Engineer: A phenylalanine near the target's C-terminus is ringed by side chains from a 68-residue minibinder. The target is a helix-turn-helix transcriptional regulator from Vibrionaceae.

Target sequence: MSRVDPIVYVLRRYRENKGISQDKMSVLTGISVSTIQRIESGRSDMKLSQYRSYLAVLEMSDMDVSIALFSHEFVTEKDVAAMARKFPLRVKQVIVRFLDELADVFKE

Starting binder: SREFRKSVALLERLNRDLEAIAEEYDDPGIVVGAHAVVYAAMKSMPDPEDRRIALEAFEEVIEELRRQ

Folding the sequences together gives this model.
């Protein structure tokens, strides 16, 4: 029973919905078709550069992918909280600062 | 509204900070995960009007990023 990374699953679904074949995706991203096949089947990890190439072709942002994870029920709010505890310190600091400042926006 | 514009500006800065960090980790899961945490926190805001404004700002930044 193999599991594909939820991020990869979302990107594959959007590629399919736009009618883009793996061969065409290879041409558009510059990633070899064999590498695309391995990534989308879960046999290879998707690197940041490959991820960004997918986003560019699909016209998606990181935030779109994050929303799609909730829409496909791959993550819950409880799961997201657990993920946040595992982030590097620098990422946690950026998030905490943002949330503090956001709370201040809504204070009268 | 003022709250909307300030929220957009904060999200734009957050995105820039996360992009800078993402180059160090070569892992899209960290970047996507950080945005997911923020989105979940916004969805959990107790005041419905504040929540609506914050989520609209999130959507606005999505639209801006899609154009890049």
């Amino acid at each position: 029973m193999s599991r594909v990374d939820p991020i990869v699953y979302v990107l594959r679904r959007y590629r399919e919905n736009k009618g883009i074949s793996q061969d065409k995706m290879s041409v558009l991203t510059g990633i070899s078709v064999s590498t695309i096949q391995r990534i989308e089947s879960g046999r290879s990890d998707m690197k940041l550069s490959q991820y960004r190439s997918y986003l560019a072709v699909l016209e998606m942002s990181d935030m779109d992918v994050s929303i799609a994870l909730f829409s496909h029920e791959f993550v819950t709010e409880k799961d997201v909280a657990a993920m946040a505890r595992k982030f590097p310190l620098r990422v946690k600091q950026v998030i905490v600062r943002f949330l503090d400042e956001l709370a201040d926006v809504f204070k009268e | 509204s003022r709250e909307f514009r300030k929220s957009v500006a904060l999200l734009e800065r957050l995105n820039r900070d996360l992009e800078a960090i993402a180059e160090e980790y070569d892992d899209p899961g960290i970047v996507v995960g950080a945005h997911a945490v923020v989105y979940a926190a916004m969805k959990s805001m107790p005041d419905p009007e504040d929540r609506r404004i914050a989520l609209e700002a999130f959507e606005e930044v999505i639209e801006e990023l899609r154009r890049q």

Analyst: That is the target's Phe106, at one end of a largely hydrophobic surface met by all three binder helices. Every structure and change in binding here is computed rather than measured.

Engineer: In the binder, is p.Tyr25Leu a good idea or a bad one?

Analyst: Neither, really. Predicted binding holds steady. At the end of helix 1, leucine rests against the target's Pro88 as tyrosine does, suggesting that this contact needs no aromatic ring. The starting design stays.

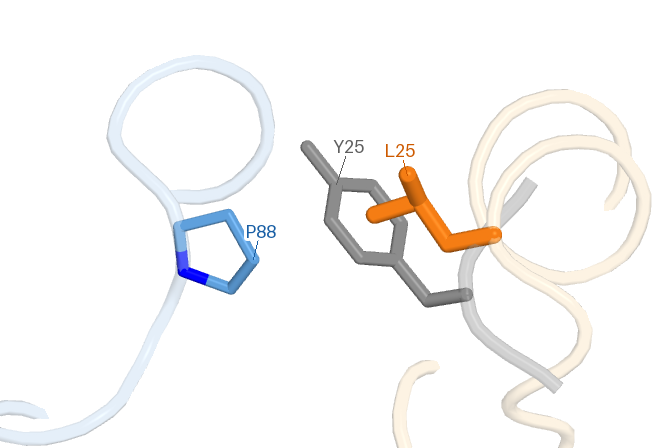
p.Tyr25Leu beside target Pro88, with the old binder overlaid on the new pose; in close-ups the old side chain is gray, the new one orange and target residues blue. In every panel, a dashed line is a polar contact in that particular model; the text counts only contacts that most of the models share.

Engineer: True or false: p.Ser7Ile, p.Ala20Glu, p.Val37Glu and p.Ala54Ser together strengthen binding.

Analyst: False; modelled binding is essentially unchanged, and the set is dropped. Binder Ile7 fits against target Leu102, Val105 and Phe106, which serine only grazes. But binder Glu37 brings charge to a nonpolar patch and loses target Ala84 and Phe87, while binder Ser54 loosens from Phe106. Binder Glu20 hardly reaches target Arg90. Gains and losses may cancel.

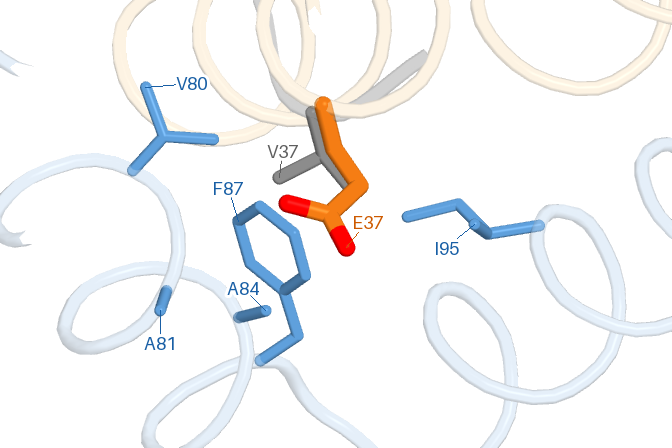
p.Val37Glu among target Val80, Ala84, Phe87 and Ile95.

Engineer: Could p.Glu3Asn boost affinity?

Analyst: No, binding is predicted to stay level, so glutamate remains. Either side chain, early in helix 1, lies against target Val105 and Phe106. The negative charge seems to matter little there.

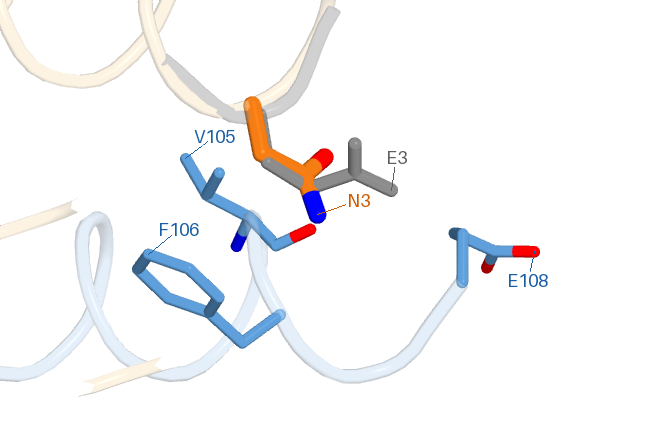
p.Glu3Asn near target Val105, Phe106 and Glu108.

Engineer: Is p.Ile62Ala an upgrade?

Analyst: Yes, a predicted upgrade, and it becomes the best design so far. Alanine in helix 3 still touches target Met63, and binder Leu11 now reaches that methionine too. Binder Glu23 gains target Leu48 and binder Ala40 gains target Phe70, although some packing elsewhere lapses. A smaller side chain may let the helices settle more comfortably around Met63.

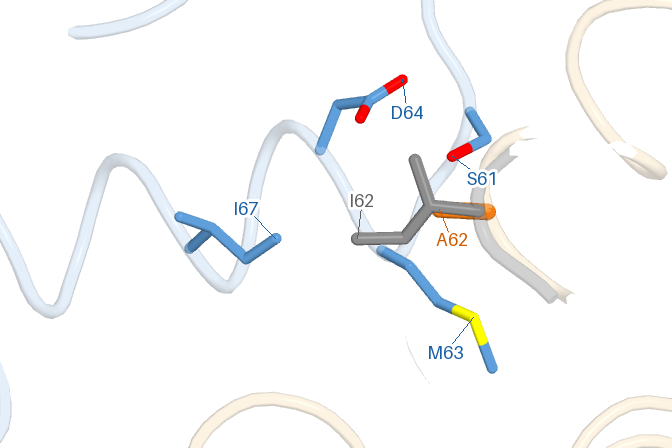
p.Ile62Ala with target Ser61, Met63, Asp64 and Ile67.

Engineer: How about p.Asp50Ala: good idea or bad?

Analyst: Neither; computed binding barely moves, and aspartate stays. Both residues meet target Phe106 from helix 3, and binder Val37 regains target Ile95. In this setting, the carboxylate appears dispensable.

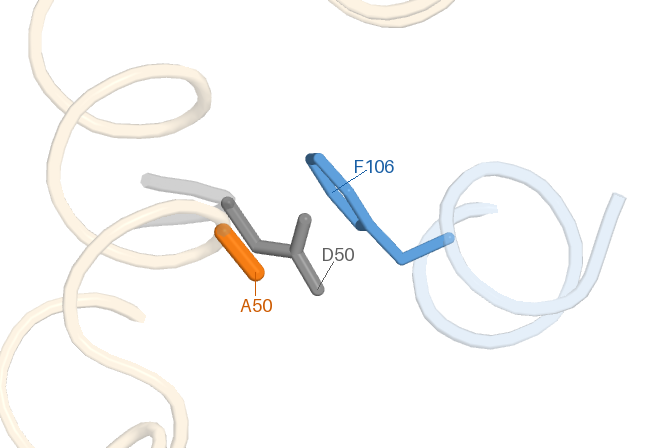
p.Asp50Ala beside target Phe106.

Engineer: True or false: p.Leu14Pro strengthens binding.

Analyst: True, predicted binding improves. Leucine in helix 1 lies against target Val94 and Phe98, whereas proline makes no lasting contact. Binder Leu10 recovers target Leu102 and binder Val37 recovers target Ile95, but other packing is lost. Proline usually strains a helix, and the contacts don't explain the gain. The best design so far now carries Pro14 and Ala62.

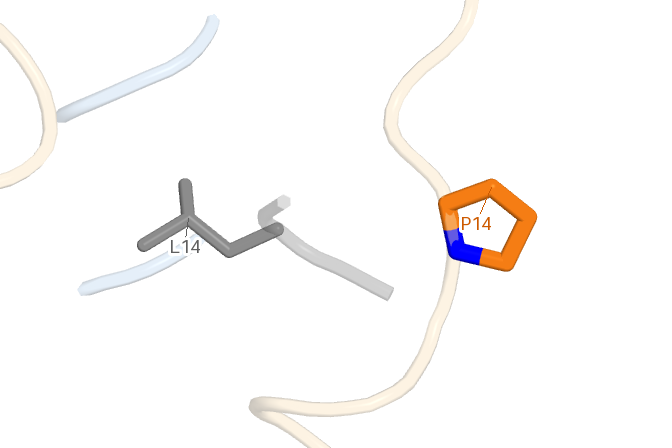
p.Leu14Pro, with the old binder overlaid on the new pose and no target residue near enough to draw.

Engineer: Could p.Met42Arg boost affinity?

Analyst: No, it is expected to reduce binding sharply. Methionine in helix 2 nestles against target Leu102, while arginine finds no stable partner. Binder Phe58 and Val61 also lose target Met63. A charge is probably hard to accommodate on this greasy surface, so methionine stays.

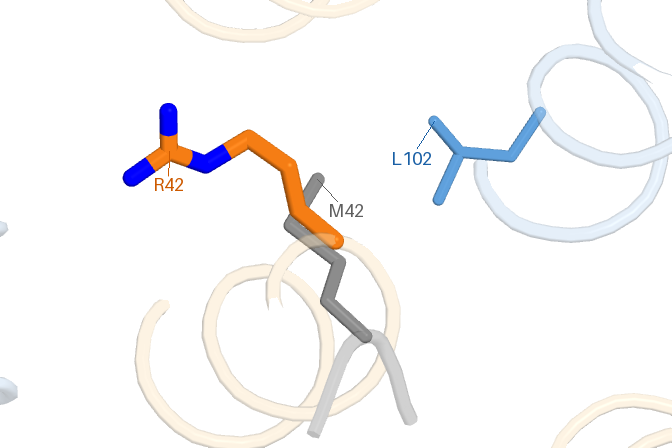
p.Met42Arg beside target Leu102.

Engineer: Is p.Asp50Ala an upgrade now that the binder has Pro14?

Analyst: No, a large predicted downgrade, and it is discarded. Alanine now only brushes target Phe106. Helix 1 loosens too: binder Glu3, Lys6 and Leu10 lose target Phe106, Val105 and Phe98, respectively. Since the same substitution is neutral with Leu14, the proline seems to make the binder depend on its Asp50.

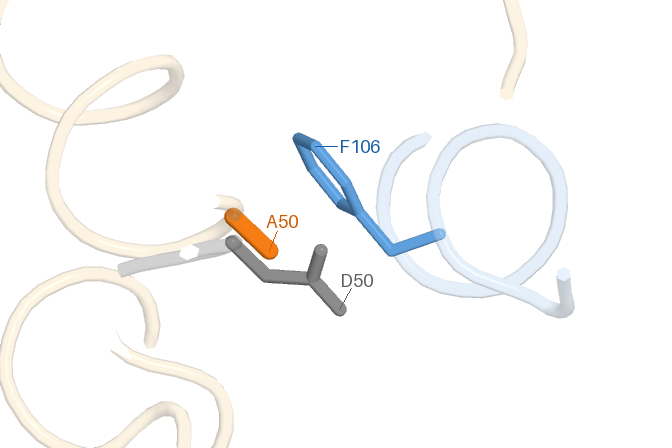
p.Asp50Ala with target Phe106.

Engineer: Good idea or bad for binding: p.Asp26Tyr?

Analyst: Bad idea; modelled binding drops steeply. In the loop after helix 1, aspartate sits against target Lys47 and hydrogen-bonds to the backbone of target Leu48. Tyrosine loses both interactions and merely skims Leu48. A short hydrogen-bond acceptor apparently fits where a bulky ring cannot, and aspartate is kept.

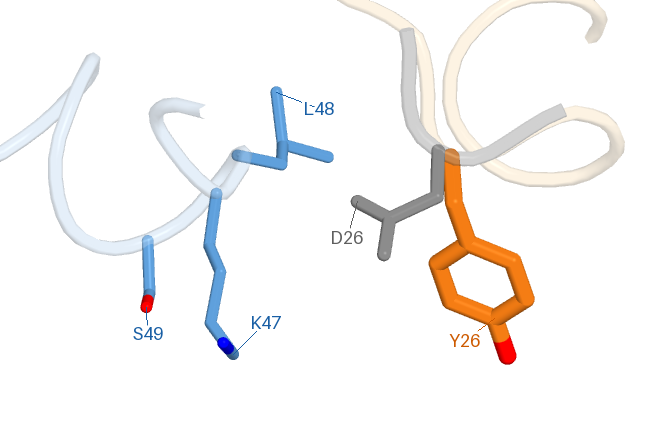
p.Asp26Tyr near target Lys47, Leu48 and Ser49.

Engineer: True or false: p.Leu65Val strengthens binding.

Analyst: False; predicted binding is about the same, so leucine remains. Near the end of helix 3, the shorter valine keeps target Ser61 but no longer reaches target Met63. That extra reach seems to contribute little.

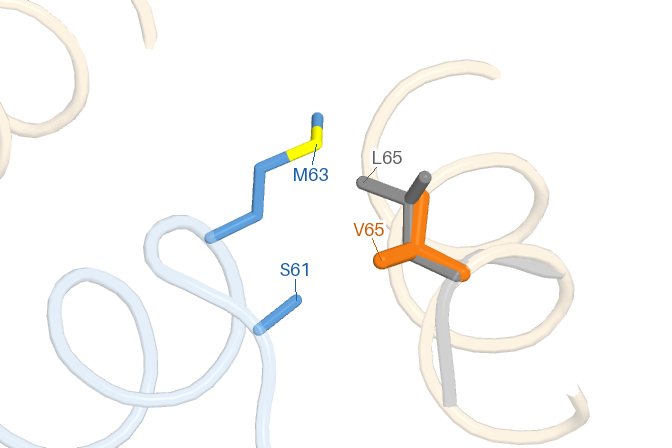
p.Leu65Val with target Ser61 and Met63.

Engineer: Could p.Glu3Leu, p.Ser7Met, p.Asn15Asp and p.Lys43Leu together boost affinity?

Analyst: No, computed binding falls, and none is kept. Locally they look attractive: binder Leu3 retains target Val105 and Phe106, and binder Met7 engages both along with target Leu102. Binder Asp15 forms a salt bridge with target Arg97, and binder Leu43 meets target Phe70. However, binder Ile53 and Ala54 lose Phe106. Added bulk on helix 1 might displace helix 3 from the ring, though no single substitution can be blamed.

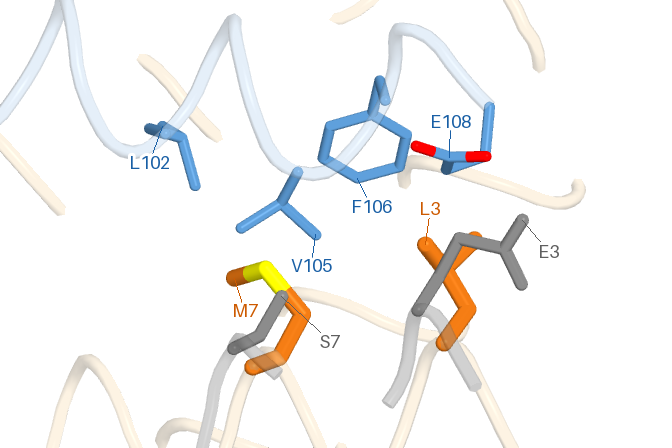
p.Ser7Met and p.Glu3Leu near target Leu102, Val105 and Phe106.

Engineer: Is p.Leu10Thr an upgrade?

Analyst: No, a severe downgrade in the prediction. Leucine spans target Phe98, Glu101 and Leu102, while threonine only grazes the first two. Binder Arg13 also loses its salt bridge to Glu101. Threonine is probably too short and polar to cover this stretch of target helix, so leucine stays.

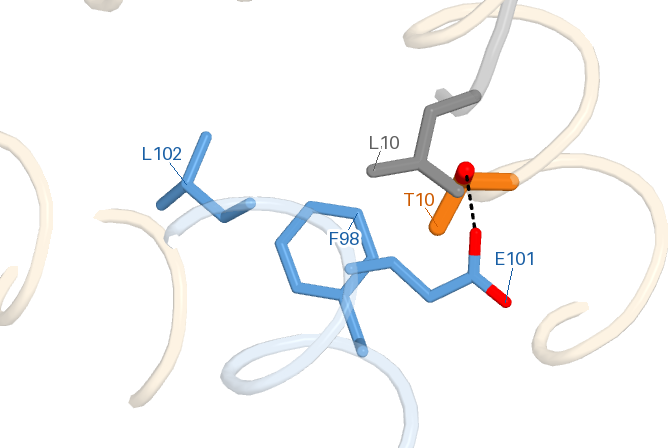
p.Leu10Thr against target Phe98, Glu101 and Leu102.

Engineer: Take p.Glu3Arg, p.Leu11Val, p.Ile21Val and p.Met45Arg together: good idea or bad?

Analyst: Bad idea; predicted binding is far weaker, and the set is dropped. Binder Arg3 and Val21 keep their predecessors' contacts, but binder Val11 falls short of target Met63 and Phe98. In the binder's second loop, Arg45 trades methionine's contact with target Phe106 for a salt bridge to target Glu77. Lost hydrophobic coverage is a plausible cause, but the effects can't be separated.

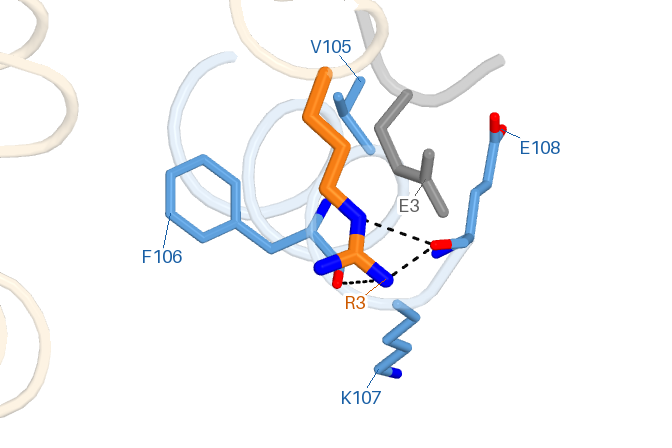
p.Glu3Arg near target Val105, Phe106, Lys107 and Glu108.

Engineer: True or false: p.Ala36Arg strengthens binding.

Analyst: False; modelled binding gets much weaker, and alanine stays. This helix 2 position lies close enough for a backbone hydrogen bond with target Ser66. With arginine, no reliable bound arrangement emerges, so there are no new contacts to interpret. There may simply be no room for a long, charged side chain.

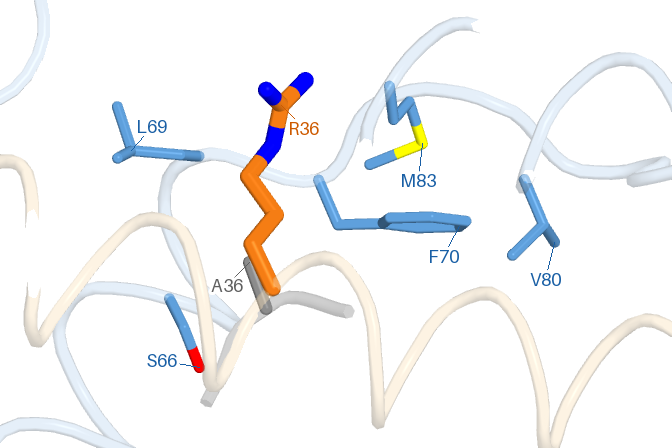
p.Ala36Arg with target Ser66, Leu69, Phe70, Val80 and Met83.

Engineer: Could p.Arg2Phe, p.Leu11Phe, p.Val37Leu and p.Tyr39Phe together boost affinity?

Analyst: No, they are predicted to cut binding heavily, and none carries forward. Binder position 2 stays off the interface. Binder Phe11 exchanges target Met63 for Leu102, binder Leu37 adds target Ala84 and Phe87, and binder Phe39 adds Met63. Meanwhile, binder Leu10 and Met42 both lose Leu102. The new ring at position 11 could be crowding them out, but this round doesn't isolate it.

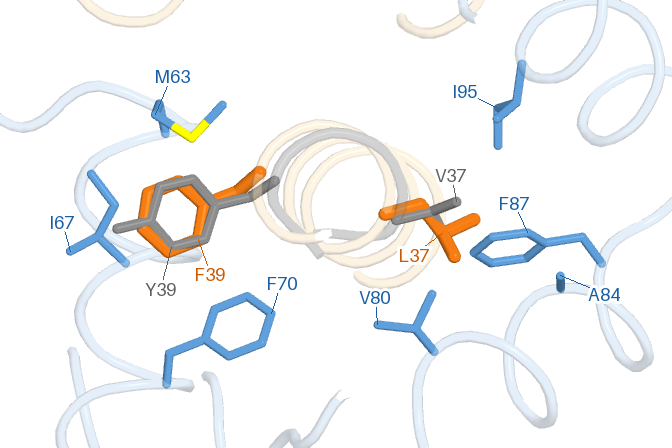
p.Val37Leu and p.Tyr39Phe among target Met63, Phe70, Ala84 and Phe87.

Engineer: Is p.Asp50Leu an upgrade?

Analyst: No, a large computed downgrade, so it is set aside. Leucine touches target Phe106 as aspartate does, yet binder Glu3, Lys6 and Leu10 lose the same contacts as with alanine in the proline-containing design. Matching a greasy side chain to the ring apparently can't make up for a looser helix 1.

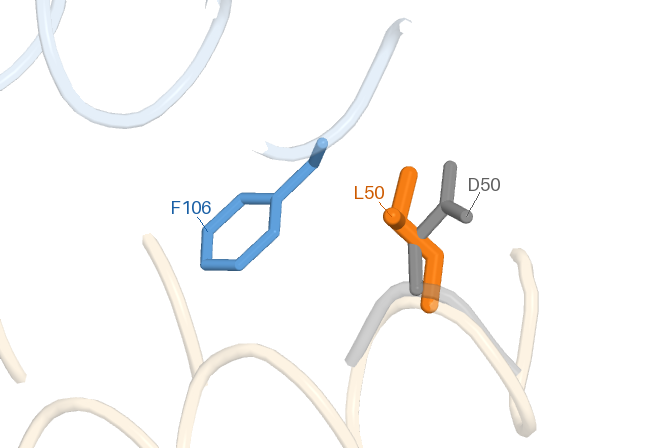
p.Asp50Leu beside target Phe106.

Engineer: And p.Asp50Phe, good idea or bad?

Analyst: Bad idea; expected binding drops a long way, and aspartate remains. Phenylalanine still meets target Phe106 and nothing shifts elsewhere, so the contacts offer no explanation. Aspartate often stabilizes the start of a helix, which might matter more when the binder also carries Pro14.

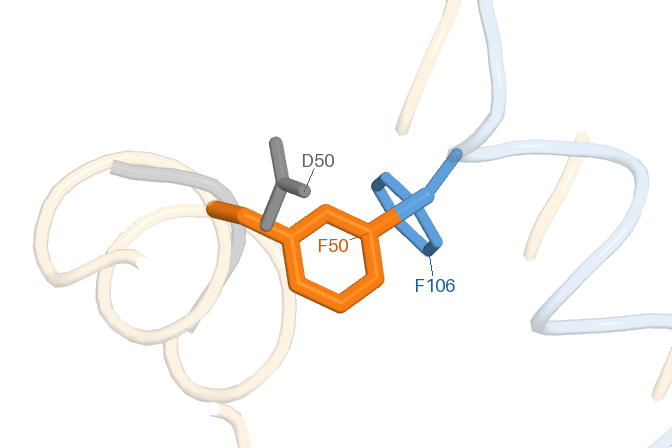
p.Asp50Phe beside target Phe106.

Engineer: True or false: p.Pro14Leu, p.Asn15His, p.His35Phe and p.Asp50Ala together strengthen binding.

Analyst: True, predicted binding improves, and all four are kept. Binder Leu14 again covers target Val94 and Phe98. Binder His15 hydrogen-bonds to target Asp62, where asparagine only brushes Val94. Binder Phe35 keeps histidine's contact with target Met63, offering a less polar ring of the kind methionine often favors. Binder Ala50 holds target Phe106, consistent with its earlier tolerance alongside Leu14. The credit belongs to the combination.

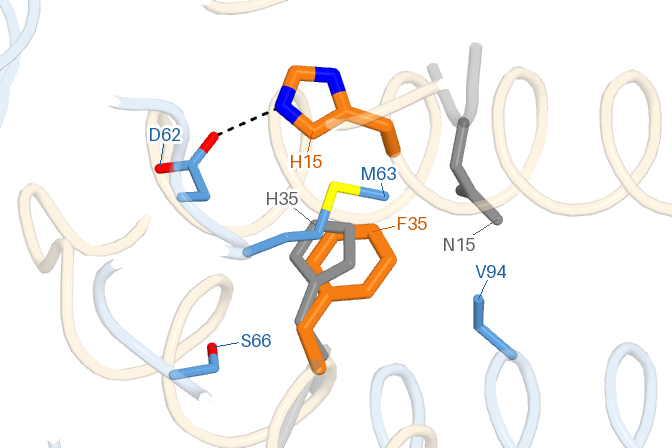
p.His35Phe and p.Asn15His near target Asp62, Met63, Ser66 and Val94.

Engineer: Which design is best overall?

Analyst: That one, which is predicted to bind far better than the start, with a confidently modelled interface. Its net substitutions are p.Asn15His, p.His35Phe, p.Asp50Ala and p.Ile62Ala.

Final binder: SREFRKSVALLERLHRDLEAIAEEYDDPGIVVGAFAVVYAAMKSMPDPEARRIALEAFEEVAEELRRQ

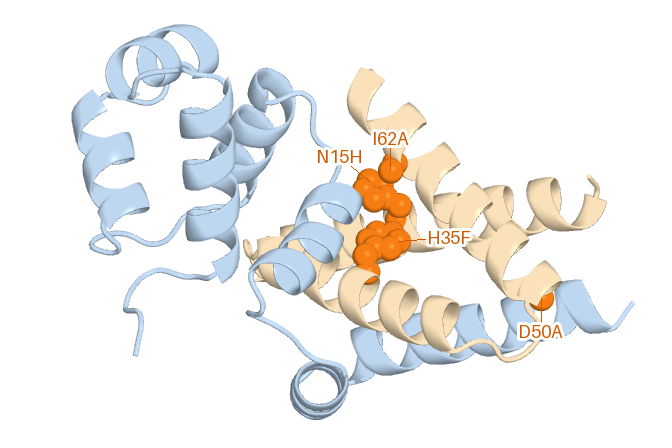
The final complex, with the target pale blue, the binder pale orange and side chains that differ from the start as orange spheres.

Engineer: What does this target want from a binder?

Analyst: The predictions favor well-fitted nonpolar side chains along the target's Phe98, Leu102 and Phe106. Binder Leu10 and Met42 have the clearest support, while its Leu11, Met45, Ile53 and Ala54 complete that surface. Around target Met63, they favor a small alanine at binder position 62, with binder Phe35 and the hydrogen-bonding His15 supported only as part of a set. At the target's Leu48 backbone, they favor a short acceptor, the binder's Asp26.

Taken singly, binder positions 3, 25 and 65 tolerate asparagine, leucine and valine, respectively. The predictions argue against arginine at binder positions 36 or 42, threonine at 10, tyrosine at 26, and replacing Asp50 while Pro14 is present. They also give no reason to add hydrophobic bulk that costs neighboring side chains their hold on the target.